Mutating an antibody Fv against a Dokdonia Dabb family protein

The target, a Dabb family protein from Dokdonia: MKLSVALFVLIITLGCSQENTTSTREISKQEMKHTRQLRHMVLFKFNEESTIQEIEKIVTDFSTLPSQIKSIKDYEWGLHKSAEDLNKGFTHAFLLTFDSQDGLDTYLPHTAHQNFVASIQPHIADVMVIDYWTN

The starting antibody Fv: VH: QVQLKQSGPGLVAPSQSLSITCTVSGFSLARYESSWVRQPPGKGLEWLGVIIFTYVIQYNSALKSRLTISKDNSKSQVFLKMNSLQSEDTARYYCASGRGFNSKEEYWGQGTSVTVSA VL: DVLMTQSPLSLPVSLGDQASISCRSSQSVGVSSKRNFLEWYLQKPGQSPKLLIYKASKRFSGVPNRFSGSGSGTDFTLKISRVEAEDLGVYYCFQSLKFPRTFGGGTKLEIK

In silico complex, binder last:
């Protein structure tokens, strides 16, 4: 009701409190119900002889997977920047987000993912994968 | 200490399927690639395919329509299935494993002798 | 598919001889000047294949230093400086860069 702004000032204390409280609780419950997501973190260590061009192509190809595999709900990547040399030679981090285990289980065997992994084989010295549910 | 132990049938009728299991011990299969290789009697080695980690599979182009490679990391097992066997598929079938992305097969099974005859 | 051609097909030797086995690929199996995805395997009579050399020139653990690999791109060589009885068998080159991965036809090292 658009004209409730003035009536809403007097009723605002009661009506806004009730509606905001009820609406806030329902949204908070629903947001908490949907906030657990599955993170798939991939770290790459490249061969010492891998060129910048080869590595850039791998980043580009990985970054294309979200458009090919719809279960990927979010995607980001970055370079190691820590001043402490504790990265153990892993330089590139990729973080994929899924809404469910089924989403990850669709991604891992997906043809686009398989083709990507096969294409990067000659350039990768090691890989680390960490999967976790958000809290 | 490291061992790849193969099992499966030795005699197969034409047009039937072959199933071989490779059971590994002494390393974690999850970090390894595993390949299948066959050798017809008196002939050279033929690469059949590889499973890299758990889900990445590549096959011999000529045999792809008849091959299935899979694994179960929790059981330390790698599987080969081959359909529609013919006499030309008579061979010794090997599994082999190596550290992933290194593309070298460090450990080999003893092989499974498979004969296809009527 | 990458065709791997070995020569000779049979190499008769006397014990103590040097042996040299050639492998040529129809396409480059190197991704840079130093990374060649070429392996050498030895299969002794009645045994499974065993890895000798990887990355064209690196000896696998436990392989005697009388074995050496060399080459790049499309041309590769395995040398045995002094052949011993335990070296007899069939040698296979293998390219591991391109799918499908492929073996050479084999070179049988045997006594004259």

The site centres on a helical stretch of the target, His113 to His123, and the neighbouring strand residues Val42, Phe44, Val127 and Val129. Acidic Glu54 and Asp126 also take part. Antibody residues are marked HC (heavy chain) or LC (light chain) and numbered sequentially along each chain; unmarked residues are the target's. All structures and binding outcomes here come from computation, not measurement.

The first design pairs LC F99Y with LC R101G. LC Phe99 rests against Ala118 and Gln121, while LC Arg101 hydrogen-bonds to Gln121. The pair is predicted to be deleterious, so the starting design stays. Tyrosine keeps only Ala118 and glycine makes no lasting contact, which suggests that loosening the hold on Gln121 is costly.

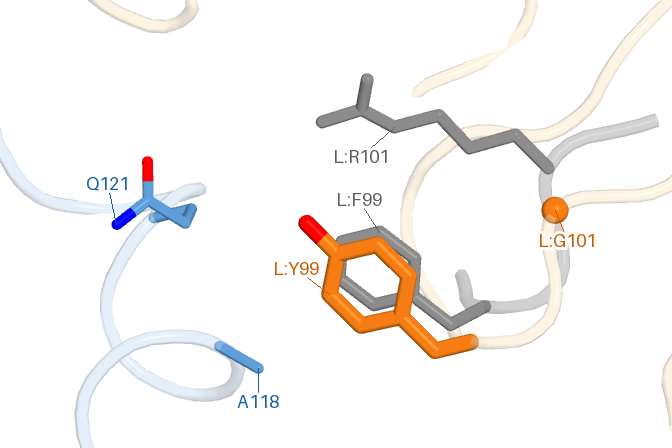
LC F99Y and LC R101G near Ala118 and Gln121, with old side chains gray, new ones orange and target residues blue. Throughout, dashed lines are the polar contacts of just the one model drawn; the text counts only contacts that most of the models share.

Next come HC T54F and HC V56T, in CDR-H2. HC Thr54 has no stable contact, and HC Val56 lies against Gln114 and Val117. The modelled interaction gets much stronger, making this the best design so far. HC Phe54 reaches Val42, Phe44, His113, Val117, Val127 and Val129, while HC Thr56 keeps valine's partners. Burying a ring in this largely hydrophobic pocket probably explains the gain, though neither mutation is tested alone.

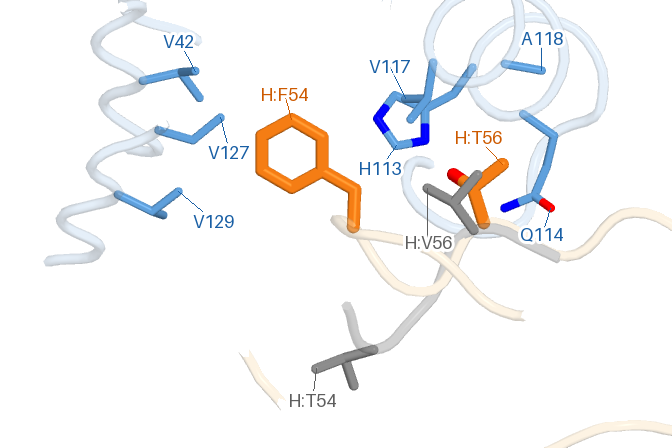
HC T54F and HC V56T near Val42, His113, Val117 and Val127, with the old binder laid onto the new pose.

HC Y55E replaces a tyrosine that now only grazes Gln114, and HC E106D a glutamate with no steady partner. Together they are expected to help, and both are kept. The new residues engage the target no more than the old. LC Phe99 gains contact with Gln121, but the contacts do not clearly explain the improvement.

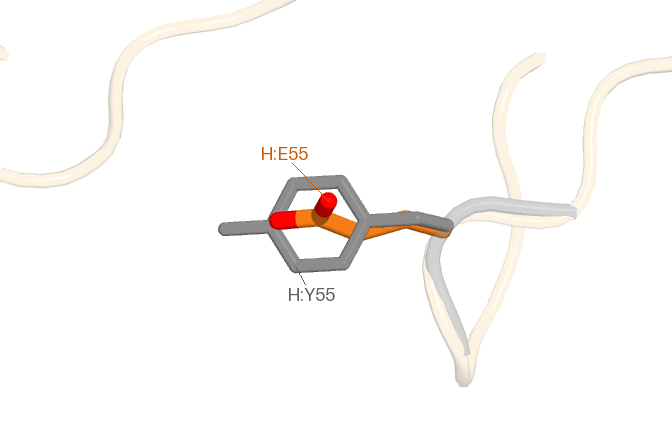
HC Y55E, with no target residue near enough to draw.

Another design combines HC I52L, HC F54Y, LC R35E and LC R101K. HC Ile52 touches Val117 and Gln121, HC Phe54 fills the pocket, and LC Arg101 brushes Gln121. LC Arg35 forms a salt bridge with Glu54 and hydrogen-bonds to His123 and the Glu49 backbone. The result is expected to be a much weaker binder and is dropped. It cannot be placed reliably on the target; a buried hydroxyl and repulsion from Glu54 are plausible causes.

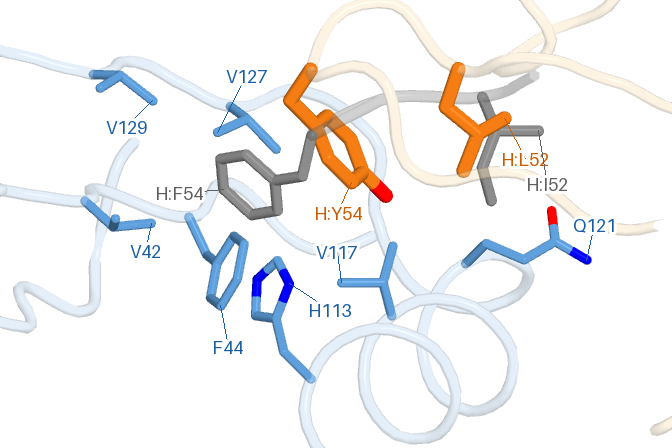
HC F54Y and HC I52L laid onto the earlier pose, near Phe44, Val117 and Gln121.

HC F53Y, HC F54N, HC T56S and LC R35A follow. HC Phe53 covers Val117, Ile120, Gln121, Ile124 and Val127; the others supply the pocket ring, packing against Gln114 and Val117, and the Glu54 salt bridge. The modelled interface deteriorates sharply, and the set is rejected. No dependable pose emerges, perhaps because both hydrophobic burial and a charge pair are removed.

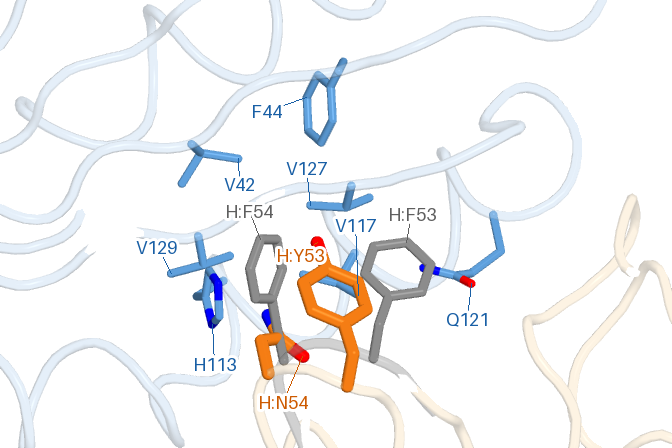
HC F54N and HC F53Y with Phe44, Val117, Gln121 and Val127.

HC R31K alters the arginine that forms a salt bridge with Asp126, and HC I52V shortens the isoleucine against Val117 and Gln121. These mutations are predicted to be strongly deleterious and are discarded. Lysine only skims Asp126, and valine hardly reaches Val117. Even conservative replacements may lack the necessary reach or geometry.

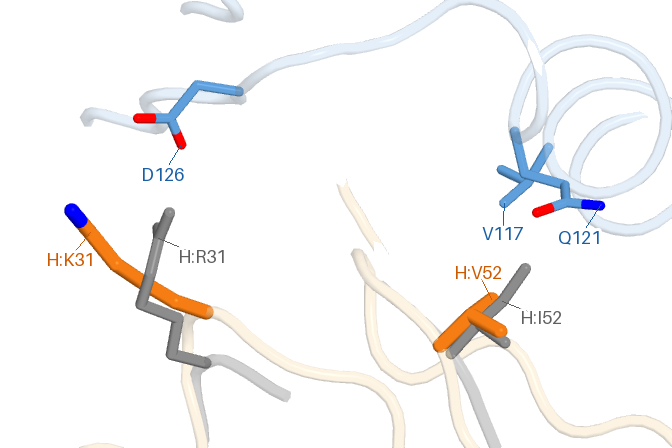
HC I52V and HC R31K with Val117, Gln121 and Asp126.

HC F53W enlarges the ring lying across Val117, Ile120 and their neighbours, while HC T56Q lengthens the residue against Gln114 and Val117. The modelled interaction gets much weaker, so neither is kept. Tryptophan gains Phe44 but loses Ile124, and glutamine hydrogen-bonds to the Gln114 backbone. However, HC Ile52 loses its packing and HC Ile57 its backbone hydrogen bond to Gln114, suggesting that the added bulk displaces neighbours.

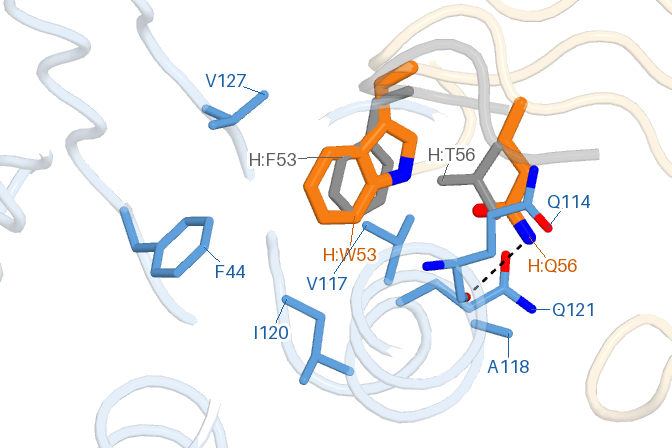
HC F53W and HC T56Q with Phe44, Gln114, Val117 and Ile120.

LC F37L and LC F99R replace two rings, the first against Pro122 and the second against Ala118 and Gln121. This is expected to hurt, and the best design so far stands. Leucine still meets Pro122; arginine keeps Ala118 and hydrogen-bonds to Asn115 but leaves Gln121. The new polar contact apparently does not repay the lost aromatic packing.

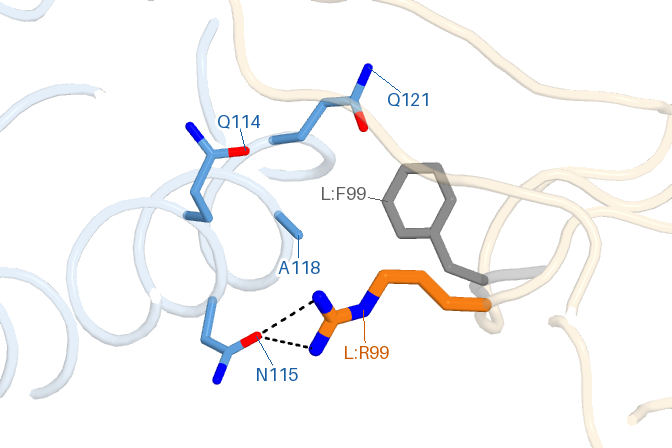
LC F99R with Gln114, Asn115, Ala118 and Gln121.

The next design carries HC F54S, HC T56V, HC I57E and HC N102G. The first two change the pocket ring and the threonine against Gln114 and Val117. HC Ile57 hydrogen-bonds through its backbone to Gln114, and HC Asn102 bonds to Asn47. Predicted to be highly deleterious, the design is set aside. Its pose is uncertain, but serine's inability to fill the pocket is a likely contributor.

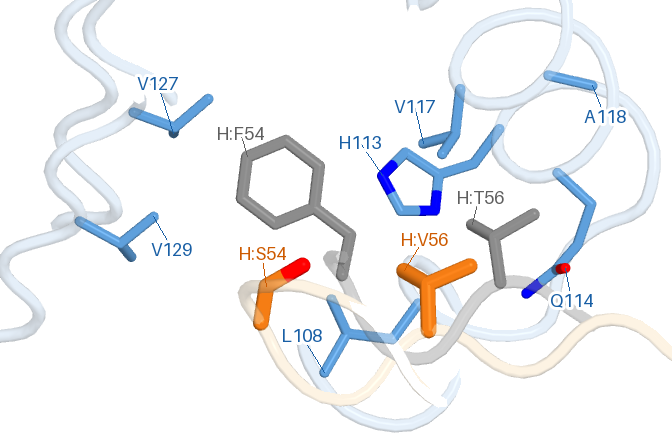
HC F54S and HC T56V with His113, Gln114, Val117 and Val127.

HC S34G and HC G100L, at positions without steady contacts, arrive with HC I57R and LC V31L. HC Ile57 provides the backbone bond to Gln114, and LC Val31 lightly touches Glu54 and His123. The modelled interface improves, and all four are carried forward. HC Arg57 preserves the backbone bond, LC Leu31 settles against His123, HC Leu100 grazes Gln121, and HC Gly34 stays out of contact. HC Glu33 also gains a hydrogen bond to Gln121. These additions may outweigh contacts lost elsewhere, though no single mutation can be credited.

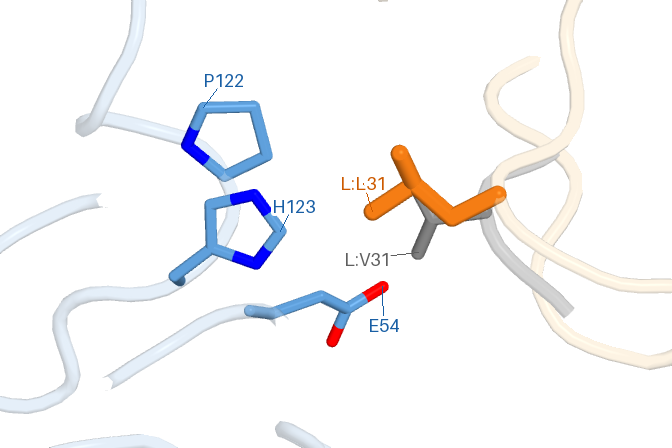
LC V31L with Glu54, Pro122 and His123.

HC F53Y adds a hydroxyl to the ring against Val117, Ile120, Gln121 and Val127, while LC R101I replaces an arginine bonded to Gln121. The design is expected to be a weaker binder and is not adopted. Tyrosine hydrogen-bonds to Gln121 but leaves Ile120, isoleucine finds no partner, and HC Glu33 loses its Gln121 bond. Disruption of this polar network may be responsible.

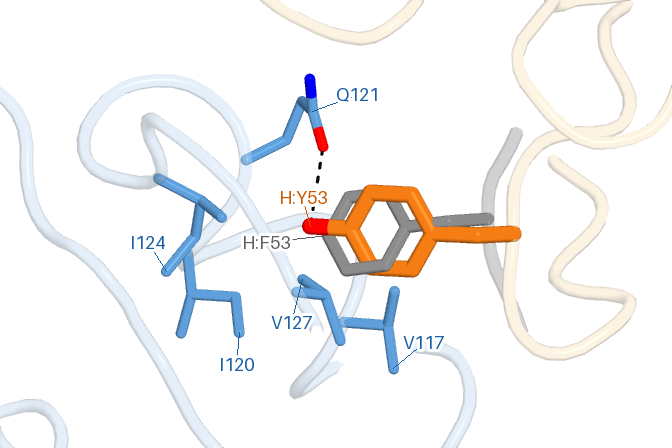
HC F53Y with Val117, Ile120, Gln121 and Val127.

HC E33I, HC F53N, HC E55Q and HC F101W are tried together. HC Glu33 bonds to Gln121, HC Phe53 covers the patch around Val117, HC Glu55 brushes Gln114, and HC Phe101 lies along Ile124 to Val127. The combination is expected to hurt badly and is dropped. Asparagine and tryptophan both hydrogen-bond to Gln121, glutamine's backbone bonds to Gln114, and isoleucine makes no steady contact. The new bonds probably cannot replace the hydrophobic packing of HC Phe53.

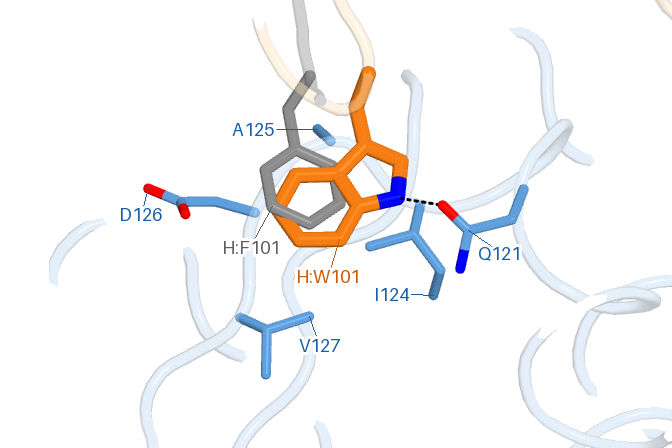
HC F101W with Gln121 and Ile124 to Val127.

HC R31N and HC F54Q change the Asp126 salt-bridge partner and the pocket ring. The modelled interaction becomes far weaker, and both are rejected. Neither new residue holds on to the target and the pose shifts, consistent with the loss of two anchors.

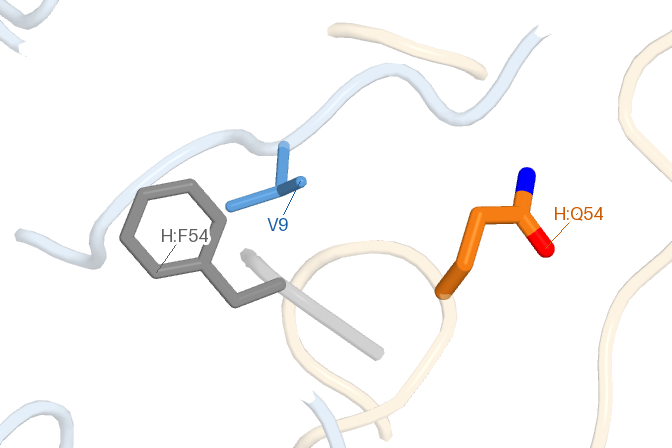
HC F54Q with Val9, the old binder laid onto the new pose.

LC F37Y and LC L97S alter two residues that rest on Pro122. The modelled interface deteriorates, so they are left out. Tyrosine only grazes the proline and serine loses contact, although LC Leu31 now reaches it. Pro122 seems to prefer nonpolar neighbours.

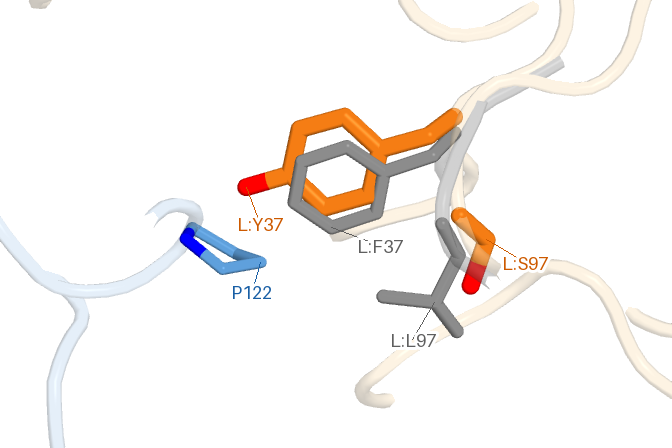
LC F37Y and LC L97S with Pro122.

The best design overall carries HC S34G, T54F, Y55E, V56T, I57R, G100L and E106D, plus LC V31L. It is expected to be a much stronger binder than the start, and its interface is modelled with confidence.

Its sequence: VH: QVQLKQSGPGLVAPSQSLSITCTVSGFSLARYEGSWVRQPPGKGLEWLGVIIFFETRQYNSALKSRLTISKDNSKSQVFLKMNSLQSEDTARYYCASGRLFNSKEDYWGQGTSVTVSA VL: DVLMTQSPLSLPVSLGDQASISCRSSQSVGLSSKRNFLEWYLQKPGQSPKLLIYKASKRFSGVPNRFSGSGSGTDFTLKISRVEAEDLGVYYCFQSLKFPRTFGGGTKLEIK

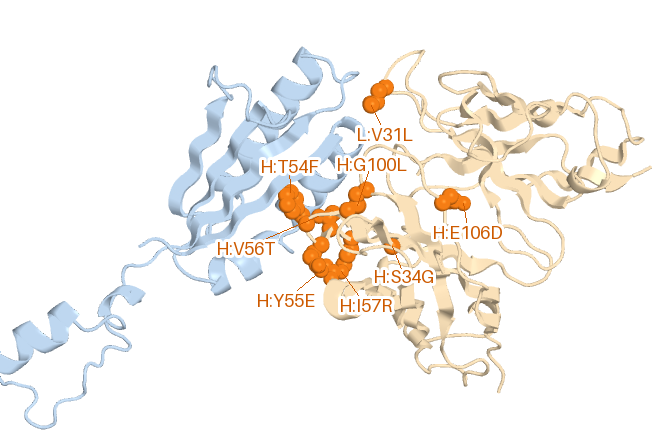
The whole final complex, target pale blue and binder pale orange, with side chains that differ from the start as orange spheres.

Against this target, the predictions favor a hydrophobic core: HC Phe54 in the pocket by Val42 and Phe44, HC Phe53 across Val117 and Ile120, HC Ile52 alongside, and HC Phe101 along Ile124 to Val127. They favor nonpolar LC Leu31, LC Phe37, LC Leu97 and LC Phe99 against His123, Pro122 and Ala118. Around this packing, HC Arg31 and LC Arg35 pair with Asp126 and Glu54, while HC Glu33 and LC Arg101 hydrogen-bond to Gln121.

Because mutations come in groups, lessons about single positions remain inferences. Still, the predictions argue against polar replacements at HC 53 and 54, extra bulk at HC 53, losing those three arginines, and trading established packing for new hydrogen bonds.